Interviewer: The target is Fork head transcription factor 1 from Spirotrichea, possibly a single domain of it: MVDKKNSTLDRGEEAYAKLVSENFRVFYMTELEVEIGREKKDNDPKYFCLAETGTLSKQHAKIFWDKDQNDFFIKNLSKNKIHVDFQELTNEKPPMRLKNMCPILMAKIKLYFLLPQDK

The starting nanobody, numbered sequentially along its chain, is: QVQLVESGGGLVQAGGSLRLSCAASGFISSFAIVHWYRQAPGKEREWVAAILTSEGYTHYADSVKGRFTISRDNAKNTVYLQMNSLKPEDTAVYYCNVWELVSDDSDEDYWGQGTQVTVSS

Predicted starting complex, target first:
């Protein structure tokens, strides 16, 4: 079972993980799943608007906790390939495991998946 | 192209300290993770520490937590590994590494040539 780490030093909010993008967007995962895409959604804890660009799908990717494997995974929901840990992931392939500091590339935007730091 | 050069290795007695530097000649994105790895003779290369240059997020292997500190000086395009309380088990060639996307539709995995750290008992 994944536990939220104390992240009050970051944003005053506890989170399971954090997504940081090179276009300066930050998303704190307060739920065990999040979809990533181009839609601007007000205060949806299960949706990360990575960019408002047509190169992203409305439902581009999903990050979720896999209870059986006790880790986070990412699934490609788009027609375009993404890269996870420098490997191609198409929507026909099964979800890939996300390690701490895992690089993700989608729609030419680089992201990192960050687990909470130990104190 | 990015070229990485490690420096600061040497011979030190157990309990001593060394500071390694990883200097880049060329572009390192302000949004990159720089890693330190090490490889002892006859062993597989193992990950040691990493830093996200844009916000200073750091992470360490359990074997070095509390003894090693990774830091950055973005103005000098340099990442450091401060190694304290060194043990003979820390003896290895230390490498820095960064993975960058390049404009010609490829990922590049950049490694330095390494710097030798030898910790005597």
């Amino acid at each position: 079972m994944v536990d939220k780490k104390n992240s009050t030093l970051d944003r005053g909010e506890e989170a399971y993980a954090k997504l940081v993008s090179e276009n300066f967007r930050v998303f704190y995962m307060t739920e065990l799943e999040v979809e990533i895409g181009r839609e601007k959604k007000d205060n949806d804890p299960k949706y990360f608007c990575l960019a408002e660009t047509g190169t992203l799908s409305k439902q581009h990717a999903k990050i979720f906790w896999d209870k059986d494997q006790n880790d986070f995974f990412i699934k490609n929901l788009s027609k375009n390939k993404i890269h996870v840990d420098f490997q191609e992931l198409t929507n026909e392939k099964p979800p890939m495991r996300l390690k701490n500091m895992c690089p993700i590339l989608m729609a030419k935007i680089k992201l990192y998946f960050l687990l909470p730091q130990d104190k | 192209q990015v070229q990485l050069v490690e420096s600061g290795g040497g011979l030190v007695q157990a309990g001593g300290s060394l500071r390694l530097s990883c200097a880049a000649s060329g572009f390192i994105s302000s949004f990159a993770i720089v890693h330190w790895y090490r490889q002892a003779p006859g062993k597989e290369r193992e990950w040691v520490a990493a830093i996200l240059t844009s916000e200073g997020y750091t992470h360490y292997a359990d074997s070095v937590k509390g003894r090693f500190t990774i830091s950055r000086d973005n103005a000098k395009n340099t990442v450091y590994l401060q190694m304290n309380s060194l043990k003979p088990e820390d003896t290895a060639v230390y490498y820095c590494n960064v993975w960058e996307l390049v404009s010609d539709d490829s990922d590049e995995d950049y490694w330095g040539q390494g710097t030798q750290v030898t910790v005597s008992s």

Designer: All structures and outcomes here come from computational prediction, not from measurement.

Interviewer: In the first trial, does Ile33→Tyr + Leu52→Ile + Trp99→Met tend to improve or spoil binding?

Designer: It is predicted to spoil it. Originally, Ile33 in CDR1 rests against the target's Met101 and Tyr112, Leu52 in CDR2 against Tyr112, and Trp99 in CDR3 against Phe86. The variant has no reliable placement. Reshaping three hydrophobic contacts may upset the fit, but no single substitution can be blamed.

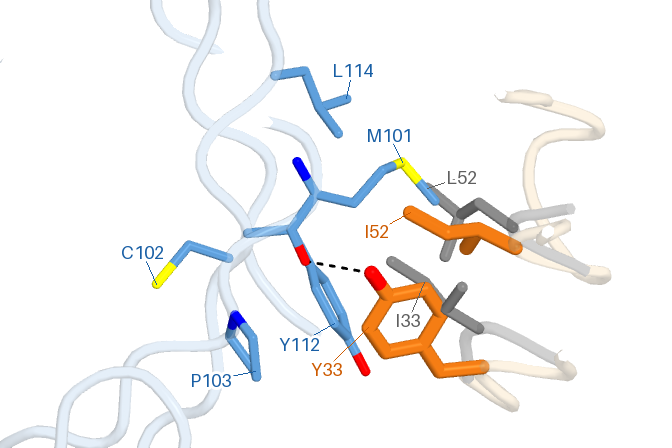
Ile33→Tyr + Leu52→Ile near target Met101 and Tyr112, with old side chains gray, new ones orange and target residues blue. The close-ups each come from a single predicted structure, whose polar contacts are dashed; a bond that most other predictions lack is treated as absent in the text.

Interviewer: Does Glu55→Asp compromise binding relative to the running best?

Designer: Yes, in the prediction it does. This CDR2 glutamate forms a salt bridge with the target's Lys18 and touches Val20. Aspartate keeps the charge but is one carbon shorter, so it may fall short of the lysine, though its placement is too uncertain to tell.

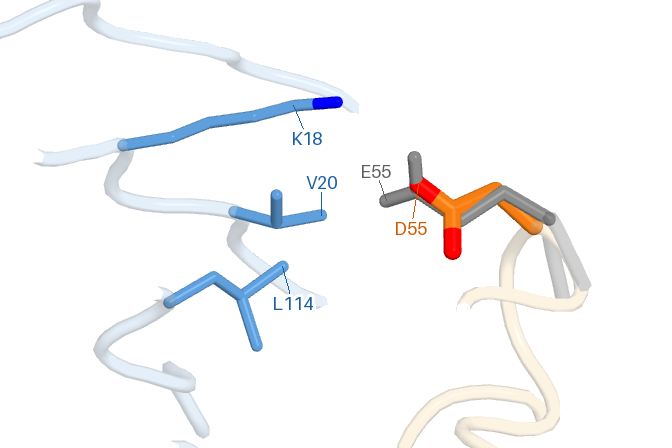
Glu55→Asp laid onto the earlier pose, beside target Lys18 and Val20.

Interviewer: Weaker or stronger: the binder with Glu100→Pro?

Designer: Predicted stronger, so it becomes the running best. This CDR3 position trades a salt bridge with the target's Lys110 for a backbone hydrogen bond to it. The binder shifts: Trp99 gains target Ile104 and Leu105, and Tyr57 gains Leu115, while Phe31 leaves Val20, Ser21 and Glu22. Proline restricts the backbone, which may hold the loop in a shape that suits these hydrophobic strands.

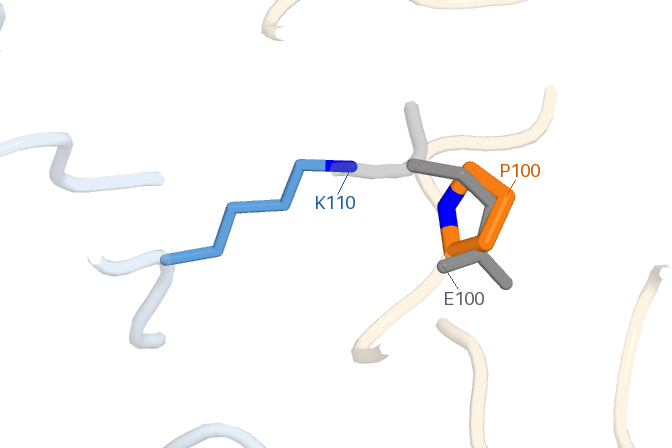
Glu100→Pro beside target Lys110, with the old binder laid onto the new pose.

Interviewer: Verdict on Gly56→Tyr + Tyr57→Leu + Asp109→Ile?

Designer: Strongly detrimental in the prediction, with no dependable pose. Gly56 only grazed the target's Gln117, and Asp109 in CDR3 lay against Phe86. Tyr57 in CDR2 did much more, hydrogen bonding to target Asn100 and the Leu115 backbone while covering Met101, Leu114 and Gln117. Leucine has neither ring nor hydroxyl, making it a plausible but unproven culprit.

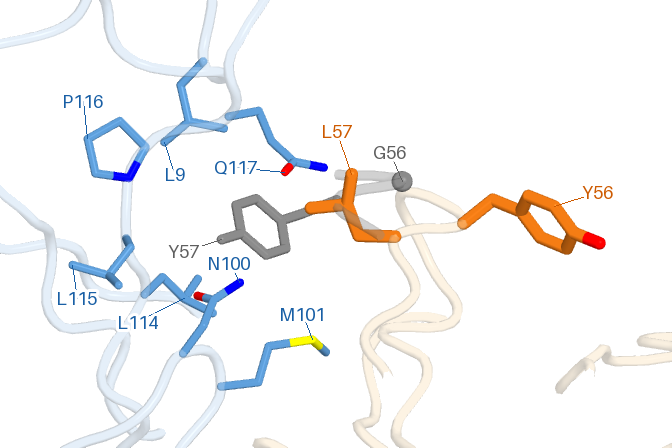
Tyr57→Leu + Gly56→Tyr near target Asn100, Met101, Leu114, Leu115 and Gln117.

Interviewer: Does Gly56→Leu + Ser103→Arg + Asp109→Tyr tend to help or harm?

Designer: It tends to harm predicted binding. In CDR3, Arg103 makes a salt bridge with the target's Glu22, which serine only brushed, and Tyr109 keeps the Phe86 contact. Leu56 finds no stable partner. Meanwhile, binder Glu55 loses its bridge to Lys18 and Tyr57 loses its hold on Leu115. Those CDR2 losses may outweigh the gains.

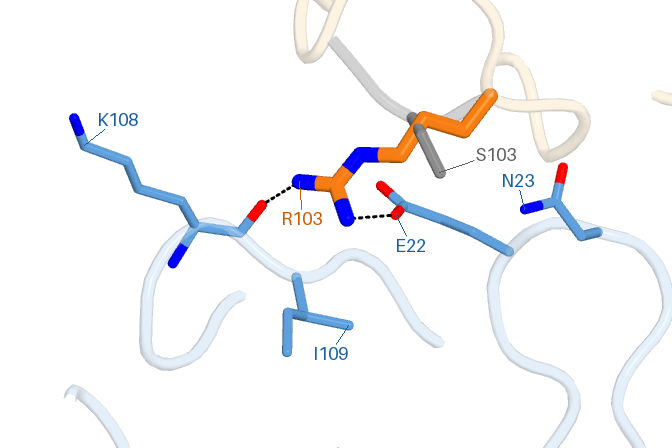
Ser103→Arg near target Glu22 and Asn23.

Interviewer: Does Ile33→Tyr by itself compromise the running best?

Designer: Yes, severely, according to the prediction, and no credible pose remains. Isoleucine sits against the target's Met101 and Tyr112, where a long aromatic side chain probably lacks room. This substitution could therefore have contributed to the first trial's result.

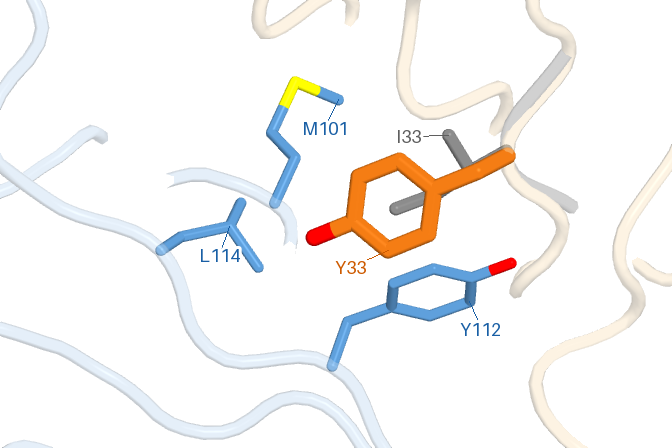
Ile33→Tyr laid onto the earlier pose, near target Met101, Tyr112 and Leu114.

Interviewer: Weaker or stronger with Glu55→Asp + Gly56→Asp + Asp104→Tyr?

Designer: Predicted much stronger, and all three carry forward into the running best. Asp55 gives up the salt bridge and only skims the target's Lys18, while Asp56, like glycine, grazes Gln117. Tyr104 in CDR3 drops a salt bridge to Lys110 and finds no steady replacement. The gains lie elsewhere: binder Ile33 makes a backbone hydrogen bond to Tyr112, and His35 and framework Trp47 close onto target Met101.

Interviewer: Which substitution is responsible?

Designer: That can't be separated, and their own contacts don't explain the gain. Glu55→Asp alone was unfavorable earlier, so its surroundings seem to matter.

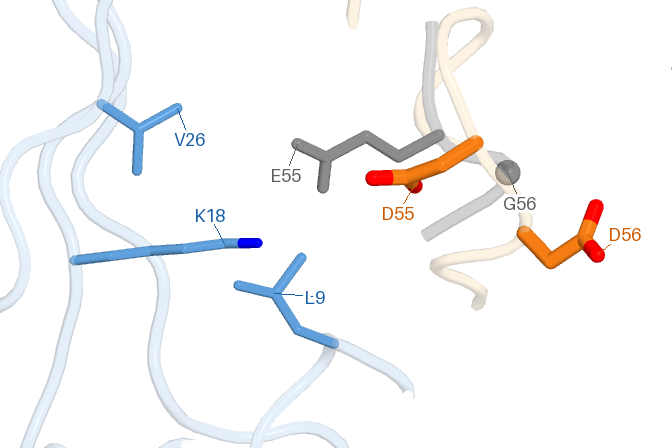
Glu55→Asp + Gly56→Asp near target Leu9, Lys18 and Val26.

Interviewer: Verdict on Asp56→Ser + Trp99→Met + Leu101→Ala?

Designer: Very detrimental, as computed, and the placement becomes unreliable. Asp56 had little contact, but Trp99 now spans the target's Phe86, Pro103, Ile104, Leu105, Lys110 and Tyr112. Binder Leu101, also in CDR3, lies against Val20, Ser21 and Lys110 through Tyr112. Shrinking both probably strips away much of the buried surface.

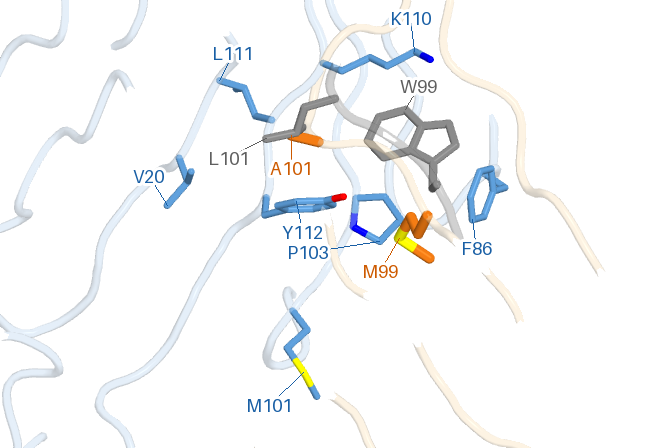
Trp99→Met + Leu101→Ala laid onto the earlier pose, near target Val20, Phe86, Pro103, Lys110 and Tyr112.

Interviewer: Does Ile33→Ala + Ala50→Gly + Asp109→Glu improve or spoil things?

Designer: It spoils predicted binding badly, leaving no trustworthy pose. Ile33 and CDR2's Ala50 both touch the target's Met101, so trimming them may leave a gap around that methionine. Lengthening Asp109 beside target Phe86 could also contribute.

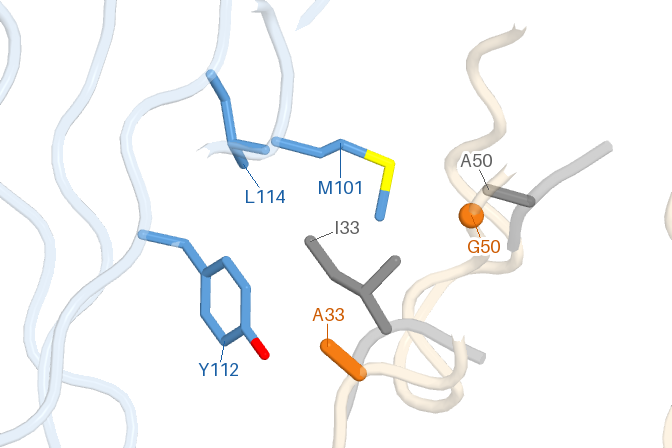
Ile33→Ala + Ala50→Gly near target Met101, Tyr112 and Leu114.

Interviewer: Does Ser54→Arg + Asp55→Ile + Asp107→Ser compromise binding?

Designer: Yes, heavily in the model, which cannot place the variant with confidence. Ser54 had no regular partner, Asp55 skimmed the target's Lys18, and Asp107 in CDR3 touched Leu105. Such light contacts hardly explain the drop. Making CDR2 more positive near a target lysine is one possible cause.

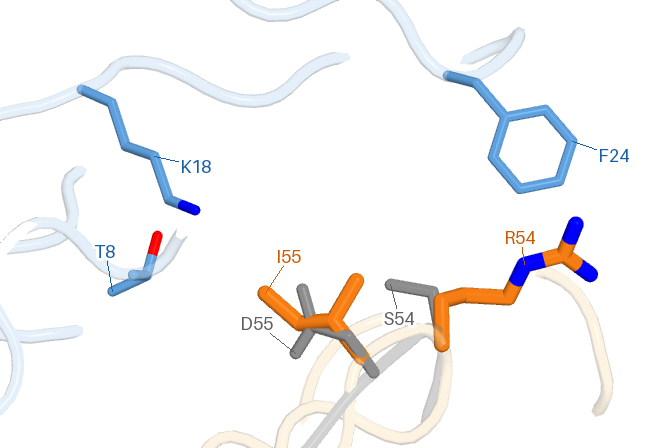
Asp55→Ile + Ser54→Arg laid onto the earlier pose, near target Thr8, Lys18 and Phe24.

Interviewer: Weaker or stronger with Leu52→Arg?

Designer: Predicted far weaker, without a convincing pose. Leucine offers a compact nonpolar surface to the target's Tyr112. Arginine is longer and charged, so it may be hard to bury there, particularly with target Lys18 nearby.

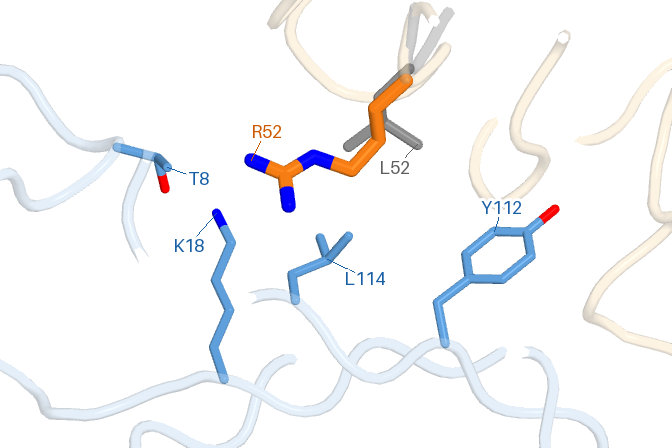
Leu52→Arg laid onto the earlier pose, near target Lys18, Tyr112 and Leu114.

Interviewer: Verdict on Phe31→Pro + Pro100→Asn + Asp109→Asn?

Designer: Predicted to be highly detrimental. In CDR1, Phe31 touched the target's Val20 and Phe24, and Pro31 actually reaches more residues, including Lys110 and Tyr112. But Asn100 loses the backbone bond to Lys110, and Asn109 leaves Phe86. As the binder shifts, Trp99 loses Ile104 and Leu105, and Ile33 its bond to Tyr112. New CDR1 contacts apparently cannot make up for a loosened CDR3.

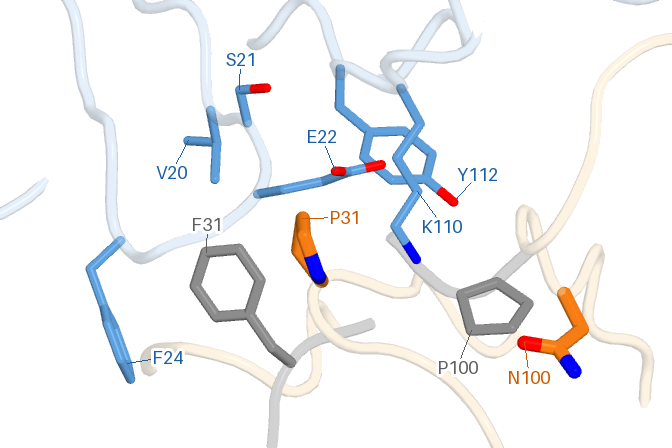
Phe31→Pro + Pro100→Asn near target Val20, Phe24, Lys110 and Tyr112.

Interviewer: Does Phe31→Leu + Leu52→Val + Tyr57→Phe tend to improve or spoil binding?

Designer: The prediction is that it spoils it greatly, and the pose is unresolved. The substitutions look conservative, yet each removes something: the ring against target Val20 and Phe24, some reach toward Tyr112, and the hydroxyl available for bonding near Asn100 and Leu115. Their individual costs are unknown.

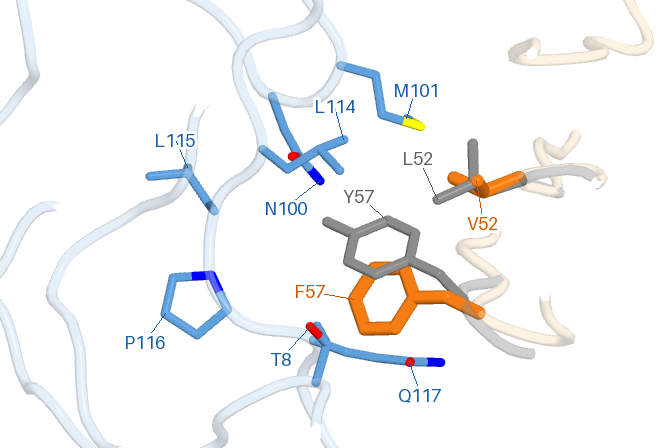
Tyr57→Phe + Leu52→Val laid onto the earlier pose, near target Asn100, Met101, Leu114 and Leu115.

Interviewer: Does Leu101→Asn compromise the running best?

Designer: Yes, the predicted loss is large, and no reliable placement emerges. Asparagine is close to leucine in size but polar. That suggests the patch around the target's Val20, Leu111 and Tyr112 needs a hydrophobic partner.

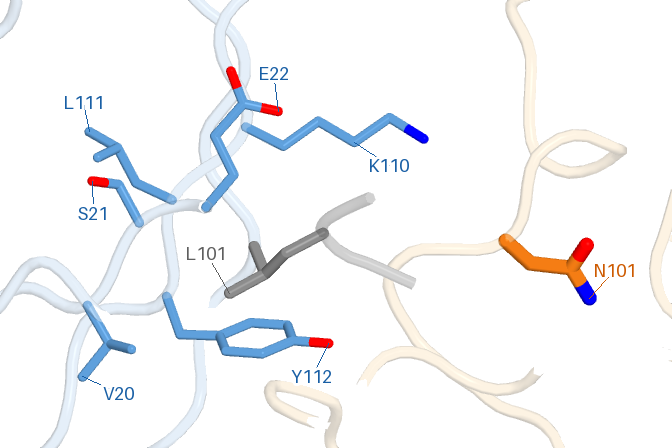
Leu101→Asn laid onto the earlier pose, near target Val20, Lys110, Leu111 and Tyr112.

Interviewer: Weaker or stronger with Leu52→Met + Tyr57→Ala + Asp109→Val?

Designer: Much weaker, as modelled. Met52 still meets the target's Tyr112 and Val109 still meets Phe86, but Ala57 keeps none of tyrosine's contacts. The binder shifts, and both Ile33 and Trp99 lose their backbone bonds to Tyr112. Losing Tyr57 is the likeliest cause, though it is never changed alone.

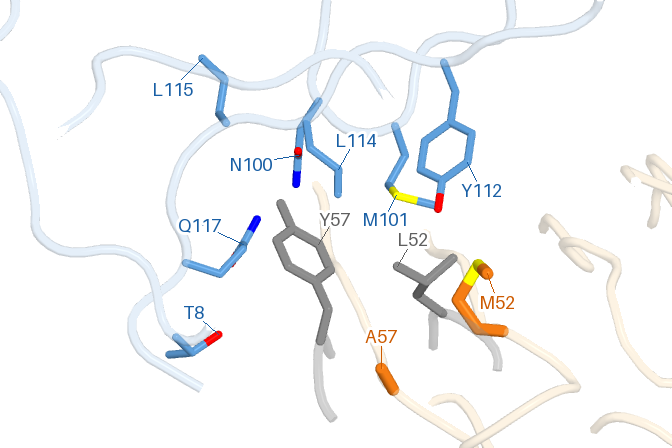
Tyr57→Ala + Leu52→Met near target Asn100, Met101, Tyr112 and Leu114.

Interviewer: Verdict on Ser103→Gly?

Designer: Detrimental in the prediction. Serine only brushes the target's Lys110, and glycine has no lasting contact, while binder His59 even regains a hydrogen bond to Asn100. The contacts don't account for the result; glycine may make CDR3 too flexible.

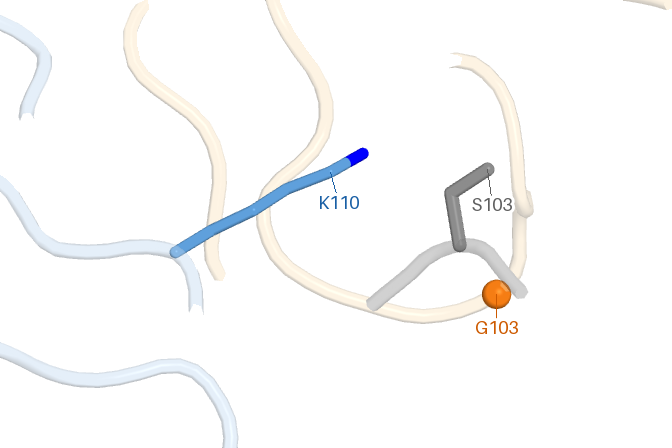
Ser103→Gly near target Lys110.

Interviewer: Which design is best overall?

Designer: The one carrying Glu55→Asp + Gly56→Asp + Glu100→Pro + Asp104→Tyr. It is predicted to bind far better than the start, with moderate confidence in its interface: QVQLVESGGGLVQAGGSLRLSCAASGFISSFAIVHWYRQAPGKEREWVAAILTSDDYTHYADSVKGRFTISRDNAKNTVYLQMNSLKPEDTAVYYCNVWPLVSYDSDEDYWGQGTQVTVSS

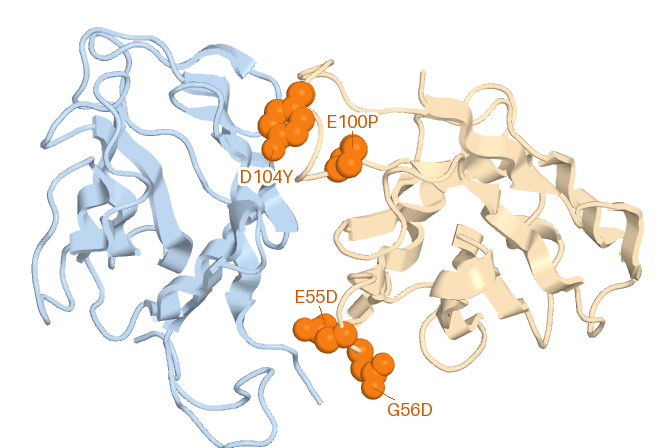
The final complex, with the target pale blue, the binder pale orange and side chains that differ from the start as orange spheres.

Interviewer: What does this target want from a binder?

Designer: The predictions favor close hydrophobic cover of its strands, secured by backbone hydrogen bonds. Around target Met101 and Tyr112, that means compact nonpolar side chains at binder Ile33, Ala50 and Leu52. In CDR3, they favor broad, aromatic Trp99, rigid Pro100 and hydrophobic Leu101. Tyr57 appears to need both ring and hydroxyl for the region around target Asn100 and Leu115, although that evidence, as for Ala50 and Trp99, comes from combined substitutions.

Salt bridges to target Lys18 and Lys110 seem dispensable in the right context. The predictions argue against tyrosine at binder position 33, arginine at 52, asparagine at 101, glycine at 103, and shrinking the central side chains together.